# Fitting a nanobody to a DUF4440 domain-containing protein

A surface that mixes greasy side chains with charged groups sets a binder two tasks at once. It must cover the nonpolar parts closely, and it must offer a partner to any polar group it takes away from water. The target here, a DUF4440 domain-containing protein from Streptosporangiales, presents such a mixture across its helices, strands and loops.

Target sequence: MSVETELIELSERAWEANRHGDAEFYDRFLTEAPLSVSPWGIADDREAILKVFAANEHPYVRTEQSDHRVTMLGADGALHTSTVEIDVLMNGVDKQTMRVFATTVLVRRDGEWKAVLFQVTPAPAW

The binder is a nanobody, a single antibody domain whose framework carries the loops CDR1, CDR2 and CDR3.

Starting sequence: DVQLVESGGGLVQAGGSLRLSCAASGFTLSNFWMYWGRQAPGKGREWVSGISRKGSVAAYASSVKGRFTISRDNAKNTLYLQMNNLKPEDTALYYCAKGIGNLGLVDYWGQGTQVTVSS

Backbone model:
């Protein structure tokens, strides 16, 4: 399995974990000092980031990635980007589809890839 | 139409406290993550706090953790921010935002209420 294929599959598992509030996945996946970057700002508190993923009130019911790109940053660093379609339940019943551009910076430690930074940028609606 | 109206800002000395309110209309608050953000003069927007739909999870920026408490009263369609031990660096326009999930994505935010902390 190529590093590119491995990182794409890891990204798919990370979005699945996000949809299901799987905080144990993220506790293993994140480094000790991760950053979460969004249009709202930069979250830098690991405990706060994990608490947000642990919430079982998560509204995302589908995430679908496309346009994957992996760029190596030396042997033990990588940048992954993708376009993500997200279905969100509005008011508990009405589905709205939105699109974001997602970036993950990863480092490899002891044979495992871990996330240092996760960023989303909302795409315009059309 | 969706509206978010913040109130409770003002002038306060360092070490003081303020309680901000955010009155929501045009949507049911309990269906959405809600956020507080702030913007100091000459600076970009900064995330302050977020709270899940039922209030079971609250998260805070490291700069305000332990001093600020986010809460919601879904029956009154109102979001709150209790700010204690205020510091001059907390001076900013504070605004609430209607969230779309837990990634800090928002689809509406209010005009804000000014908080000024004097030394």
């Amino acid at each position: 399995m190529s590093v590119e294929t491995e990182l794409i599959e890891l990204s798919e598992r990370a979005w699945e974990a996000n949809r299901h509030g799987d905080a144990e996945f993220y506790d293993r996946f994140l480094t000790e000092a991760p950053l979460s970057v969004s249009p709202w700002g930069i979250a830098d508190d690991r405990e706060a980031i994990l608490k947000v993923f642990a919430a079982n009130e998560h509204p995302y019911v589908r995430t679908e990635q496309s346009d994957h790109r992996v760029t190596m940053l030396g042997a033990d660093g990588a940048l992954h980007t993708s376009t993500v379609e997200i279905d969100v339940l509005m008011n508990g019943v009405d589905k709205q589809t939105m699109r974001v551009f997602a970036t993950t910076v990863l480092v490899r430690r002891d044979g495992e890839w871990k996330a240092v930074l996760f960023q989303v940028t909302p795409a315009p609606a059309w | 139409d969706v509206q978010l109206v913040e109130s409770g800002g003002g002038l306060v000395q360092a070490g003081g406290s303020l309680r901000l309110s955010c009155a929501a209309s045009g949507f049911t608050l309990s269906n959405f993550w809600m956020y507080w953000g702030r913007q100091a003069p000459g600076k970009g927007r900064e995330w302050v706090s977020g709270i899940s739909r039922k209030g079971s999870v609250a998260a805070y920026a490291s700069s305000v953790k332990g001093r600020f408490t986010i809460s919601r009263d879904n029956a009154k369609n109102t979001l709150y921010l209790q700010m204690n031990n205020l510091k001059p660096e907390d001076t900013a326009l504070y605004y609430c935002a209607k969230g779309i999930g837990n990634l800090g994505l928002v689809d509406y935010w209010g005009q804000g209420t000014q908080v000024t902390v004097s030394s």

All structures and binding effects described here are computed, and none has been measured. Residues are numbered sequentially along each chain, without an antibody numbering scheme. Each variant is made from the working design, meaning the best design so far, and is compared with it.

## CDR3 and the neighbouring loops

Evaluated against the starting design, L103V is predicted to hurt binding. The binder's Leu103, in CDR3, rests against target Trp15, Tyr60 and Val120, a hydrophobic patch assembled from a helix, a loop and a strand. Valine is also nonpolar, but it is shorter and branches closer to the backbone. It may fit less well in this version of CDR3, although the variant has no reliable modelled position in which to check that.

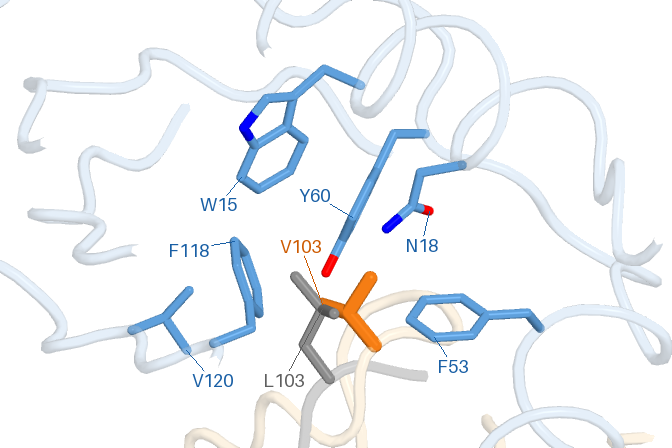
The L103V replacement near target Trp15, Tyr60 and Val120, with the old side chain gray, the new one orange and target residues blue. These views use one predicted model apiece and draw its polar contacts as dashes; a bond that most other predictions lack is treated as absent in the text.

The G55Y variant, set against the working design, is a weaker predicted binder. Gly55 in the binder's CDR2 only grazes target Glu57, and with tyrosine there the complex cannot be placed with confidence. Glycine needs little room and allows unusual backbone angles, so its value may lie in shaping the loop.

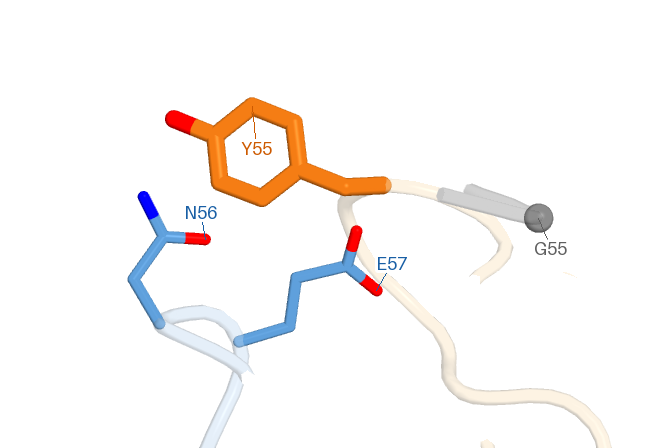
G55Y, laid onto the earlier design's pose, beside target Asn56 and Glu57.

Per the model, N31P+G101A probably impairs recognition of the target. The binder's Asn31, in CDR1, hydrogen-bonds to target Asn91, while its Gly101, in CDR3, lightly touches target Pro59 and Tyr60. Proline removes the side-chain amide, and alanine adds a methyl group where space may be limited. Either could be responsible, and the variant's geometry is too uncertain to tell.

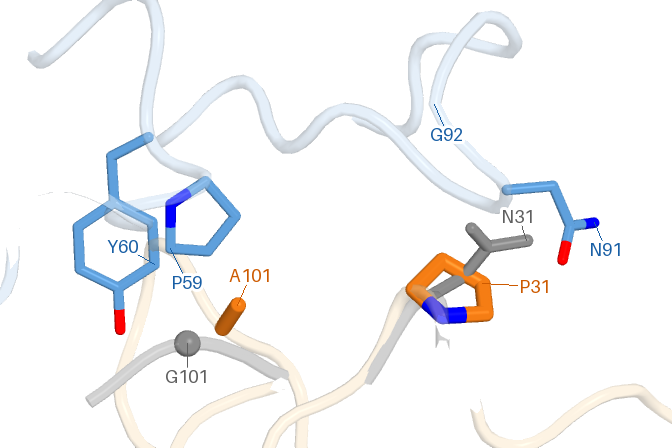
N31P+G101A, laid onto the earlier design's pose, with target Pro59, Tyr60 and Asn91.

Under L103N, the interface is expected to become weaker. Asparagine is about the size of leucine, but it offers a polar amide to the patch formed by target Trp15, Tyr60 and Val120. No dependable arrangement of the complex emerges. A reasonable inference is that the amide gives up water without finding adequate partners.

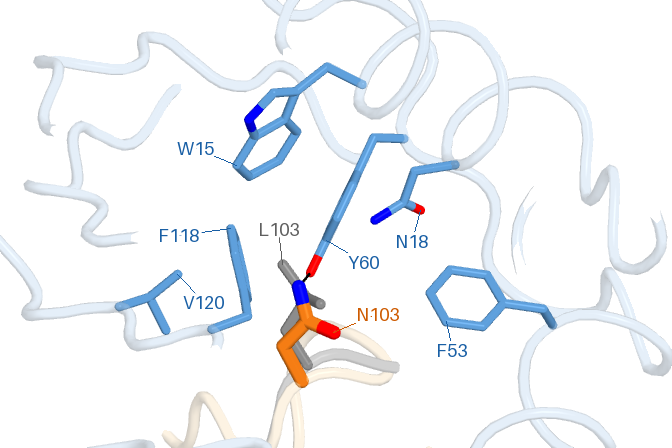
L103N among target Trp15, Phe53, Tyr60 and Val120.

When N102F+L103Y is evaluated, it lowers predicted binding. The binder's Asn102, in CDR3, hydrogen-bonds to the backbone of target Val52 and lies against that residue and target His58. Phenylalanine cannot make this side-chain bond, and tyrosine demands more room than the neighbouring leucine it replaces. Lost bonding and crowding are both plausible, but the new contacts are unresolved.

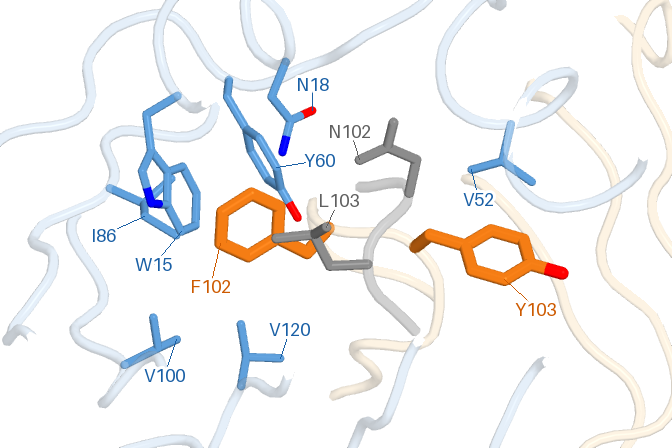
N102F+L103Y, laid onto the earlier design's pose, near target Trp15, Asn18, Val52 and Tyr60.

Set against the working design, K54R+N102M is computed to bind more weakly. Lys54 in the binder's CDR2 touches target Glu57 and bonds to it through the main chain, which arginine could also do. Methionine at binder position 102, however, lacks the amide that reaches the backbone of target Val52. Suspicion falls on losing the asparagine again, though neither variant isolates that change or yields a trustworthy structure.

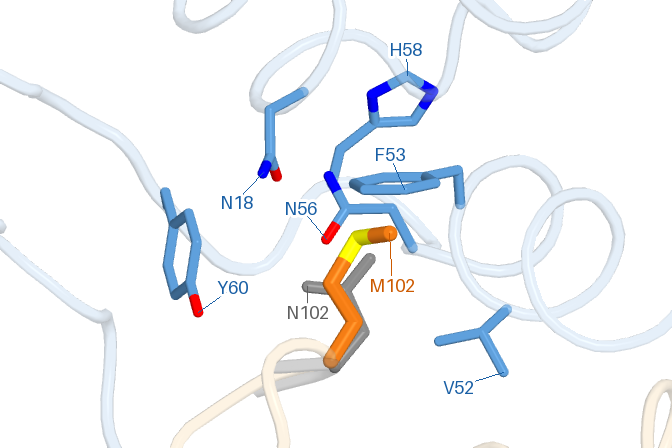
N102M with target Asn18, Val52, Phe53 and His58.

## Around target Glu57, Trp40 and the hydrophobic patch

According to the model, R53P+V106G probably enhances recognition of the target. The binder's Arg53, in CDR2, hydrogen-bonds with target Glu57, whereas proline keeps only close contact. In CDR3, the binder's Val106 leans on target Trp40, which glycine hardly reaches.

Elsewhere, binder Ser56 gains a backbone hydrogen bond to target Glu57, binder Asn102 bonds to the backbone of target Phe53, and framework Trp109 meets target Trp40. Binder Leu105 loses contact with target Pro39. Proline may steady CDR2 while glycine lets its neighbours settle, but their contributions cannot be separated. Both replacements enter the working design.

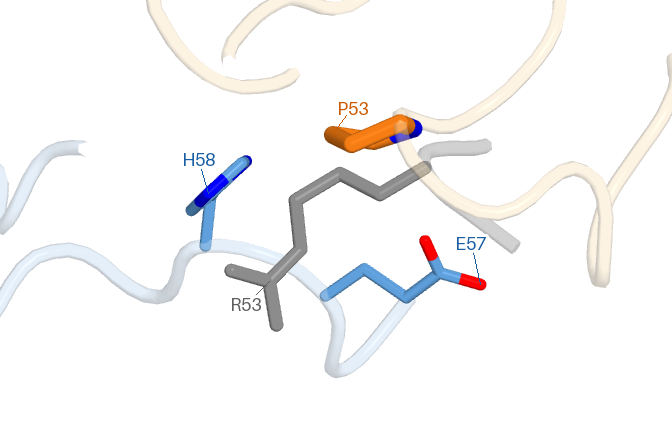
R53P beside target Glu57 and His58.

Under S52Y+L105G, the predicted interface becomes much weaker. The binder's Ser52, in CDR2, hydrogen-bonds to target Glu57, and its Leu105, in CDR3, covers target Met98, Val100, Val120 and Pro122. The model finds no convincing placement for the variant. Tyrosine may be too long to reproduce the serine's bond, and glycine leaves no side chain to cover the nonpolar surface.

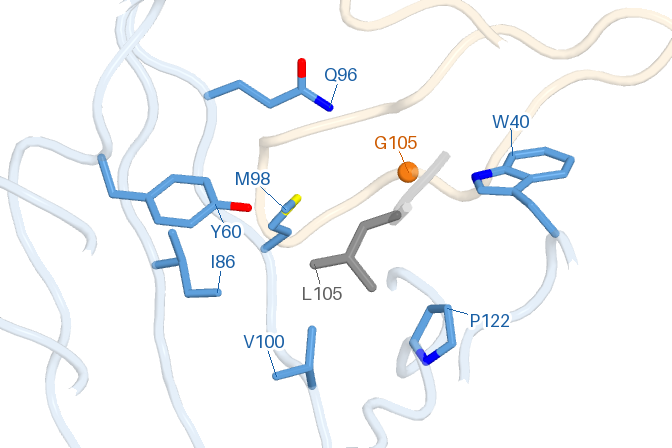
L105G, laid onto the earlier design's pose, with target Met98, Val100 and Pro122.

On evaluation, I100V+L103V greatly helps predicted binding. At binder position 100 in CDR3, valine keeps isoleucine's contacts with target Val88 and Met98 and adds a backbone hydrogen bond to target Tyr60. At binder position 103, valine stays against target Trp15, Tyr60 and Val120 and trades target Phe53 for Phe118, though it lacks the leucine's backbone bond to Tyr60.

In the framework, Arg45 gains a bond to the backbone of target Pro39, and Trp109 comes against the same residue. Hydrogen bonds from binder Trp47 and Gly104 to target Trp40, and from binder Ser62 to target Asp44, are lost.

Recall that L103V alone is unfavourable in the starting design. Here it comes with I100V and follows R53P+V106G, so its effect may depend on context, perhaps because the trimmed loop seats differently as a whole. Both valines are carried forward.

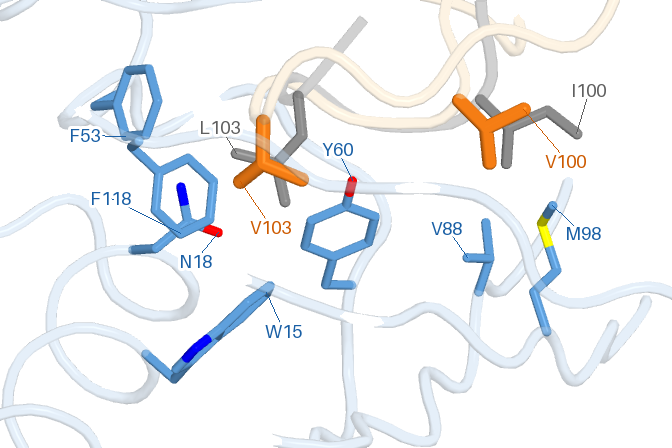
I100V+L103V with target Trp15, Tyr60, Val88, Met98 and Phe118.

The S52H+G106Y variant, set against this new working design, is a far weaker predicted binder. Histidine replaces the small hydroxyl-bearing side chain of binder Ser52 that bonds to target Glu57. Tyrosine adds a ring where binder Gly106 just brushes target Pro39, Trp40 and Pro122. Crowding at either site could explain why no reliable complex is found, since light contact need not mean spare room.

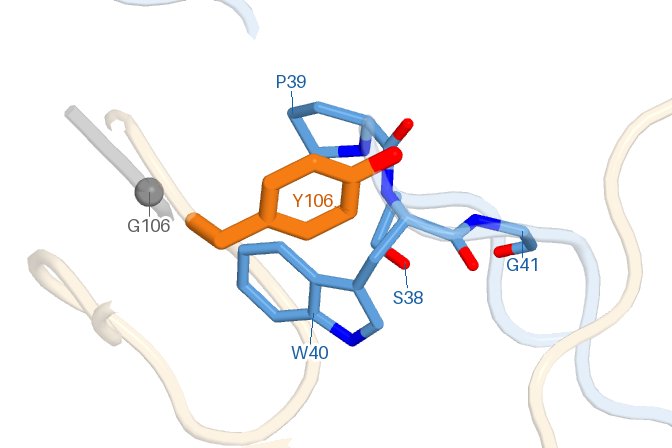
G106Y, laid onto the earlier design's pose, near target Ser38, Pro39, Trp40 and Gly41.

## The target's strands and the flanking helix and loop

Per the model, G99I+V100W probably weakens recognition. Isoleucine at binder position 99, in CDR3, makes fuller contact with target Trp40 than glycine does. Tryptophan at binder position 100 keeps the backbone bond to target Tyr60 and the contact with target Met98, but leaves target Val88 for Met90 and Gln96.

Binder Val103 and Gly104 gain backbone bonds, and binder Trp109 meets target Trp40. Against this, binder Trp33 loses its bond to the backbone of target Glu57, and binder Trp47 and Val57 part from target Trp40 and Ala55, respectively. Extra bulk in CDR3 may be paid for elsewhere in the interface.

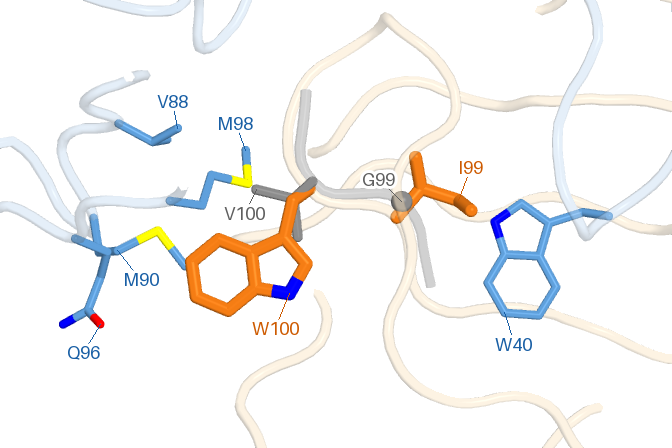
G99I+V100W with target Trp40, Val88, Met90, Gln96 and Met98.

Under W33V+A59W, the interface is expected to become far weaker. The binder's Trp33, in CDR1, lies against target Val52 and Ala55 and bonds to the backbone of target Glu57. Its Ala59, in CDR2, sits against Ala48 and Lys51 of a target helix. Valine has neither the indole's reach nor its hydrogen-bond donor, and tryptophan may be too large beside the helix. Both ideas remain inferences, because the variant's placement is uncertain.

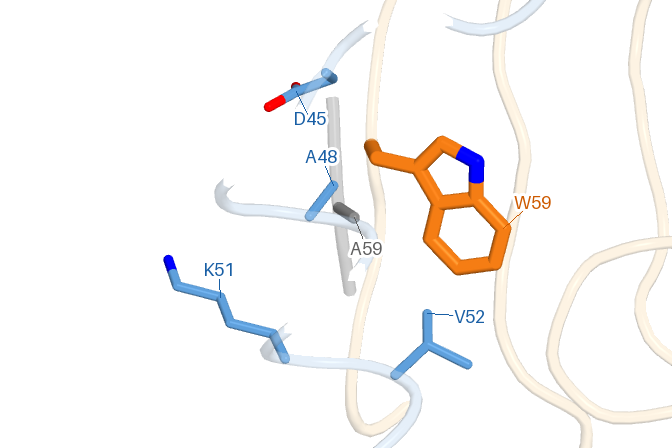
A59W beside target Asp45, Ala48, Lys51 and Val52.

Evaluated alone, L105I helps predicted binding. Like leucine, isoleucine at this CDR3 position contacts the target's strand residues Met98 and Val100. It no longer reaches target Pro122, and binder Val103 loses contact with target Val120, so the contacts do not explain the gain. Branching nearer the backbone may favour a suitable loop shape. The replacement joins the working design.

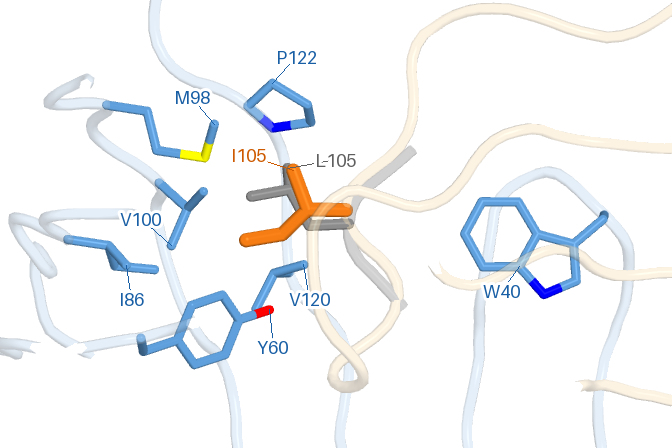
L105I with target Met98, Val100, Val120 and Pro122.

Compared with the working design, G106R is a much weaker binder in the prediction. Binder Gly106 skims target Pro39 and Trp40, and arginine, for all its length, makes only glancing contact with Trp40. Binder Arg45 and Ile105 gain contacts with target Trp40 and Tyr60, respectively, while binder Trp47, Tyr95 and Val103 lose theirs with target Ile42, Trp40 and Phe53. The long, charged side chain finds no acidic partner and appears to disturb the surrounding fit.

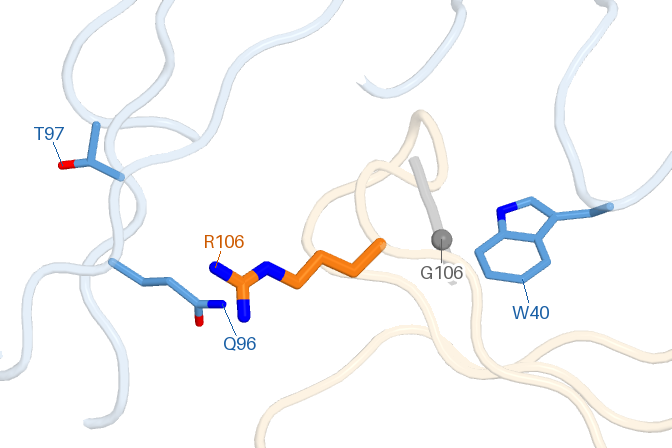
G106R near target Trp40, Gln96 and Thr97.

By the model's account, A58W+V100F probably impairs recognition severely. At binder position 58 in CDR2, a faint contact with target Lys51 becomes a backbone hydrogen bond. Phenylalanine at binder position 100 retains valine's partners and adds target Ile86, Gln96 and Thr97. Binder Asn31 and Trp33 also reach target His58, and binder Arg45 meets target Trp40.

Yet binder Val57 and Ala59 both lose contact with target Lys51, and framework Trp47 leaves target Ile42. One or both rings may shift the nanobody out of its close fit, a reminder that new contacts do not guarantee a better design.

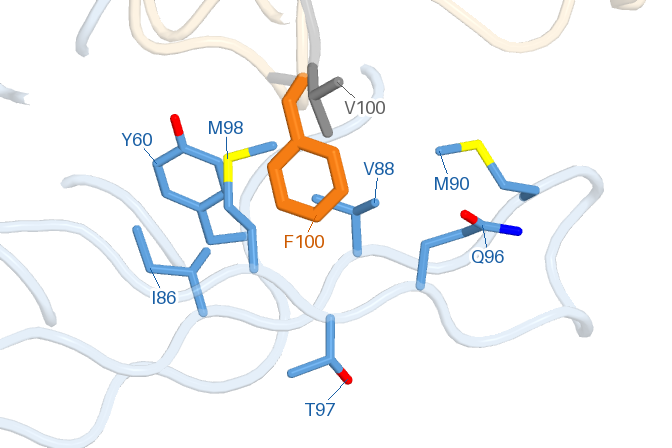
V100F with target Tyr60, Ile86, Val88, Gln96, Thr97 and Met98.

## What the interface asks of a binder

The best design overall carries R53P+I100V+L103V+L105I+V106G. It is predicted to bind far better than the starting nanobody, and its interface is modelled with confidence.

Final sequence: DVQLVESGGGLVQAGGSLRLSCAASGFTLSNFWMYWGRQAPGKGREWVSGISPKGSVAAYASSVKGRFTISRDNAKNTLYLQMNNLKPEDTALYYCAKGVGNVGIGDYWGQGTQVTVSS

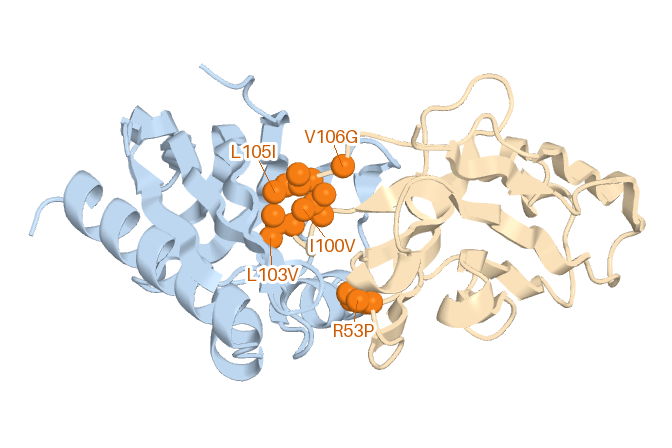
The whole final complex, with the target pale blue, the binder pale orange and the side chains that differ from the start shown as orange spheres.

The predictions favour compact, branched, nonpolar side chains in CDR3. Binder Val100 meets target Val88 and Met98, binder Val103 meets target Trp15, Phe53 and Tyr60, and binder Ile105 meets target Met98 and Val100. The valines are supported as a pair, and both bond through their backbones to target Tyr60. Between them, binder Asn102 supplies an amide for target Asn18 and the backbone of target Val52 and Phe53.

Around target Glu57, the favoured arrangement uses the small hydroxyls of binder Ser52 and Ser56 together with the CDR2 backbone, with binder Pro53 alongside and Gly55 retained. In CDR1, Trp33 bonds to that glutamate's backbone and Asn31 to target Asn91. Binder Tyr35, Trp47, Tyr95 and Ala97 surround target Trp40, with glycine favoured nearby at binder position 106. Framework Lys65 forms salt bridges with target Asp45 and Glu47.

The predictions argue most directly against asparagine at binder position 103, tyrosine at 55 and arginine at 106. From paired replacements, and so less certainly, they also discourage aromatic rings at binder positions 52, 58, 59, 100, 103 and 106, and giving up the binder's Trp33, its Asn102 or the nonpolar side chain at 105. Overall, they favour a close fit by modest side chains, with the hydrogen-bonding network kept in place, over added bulk.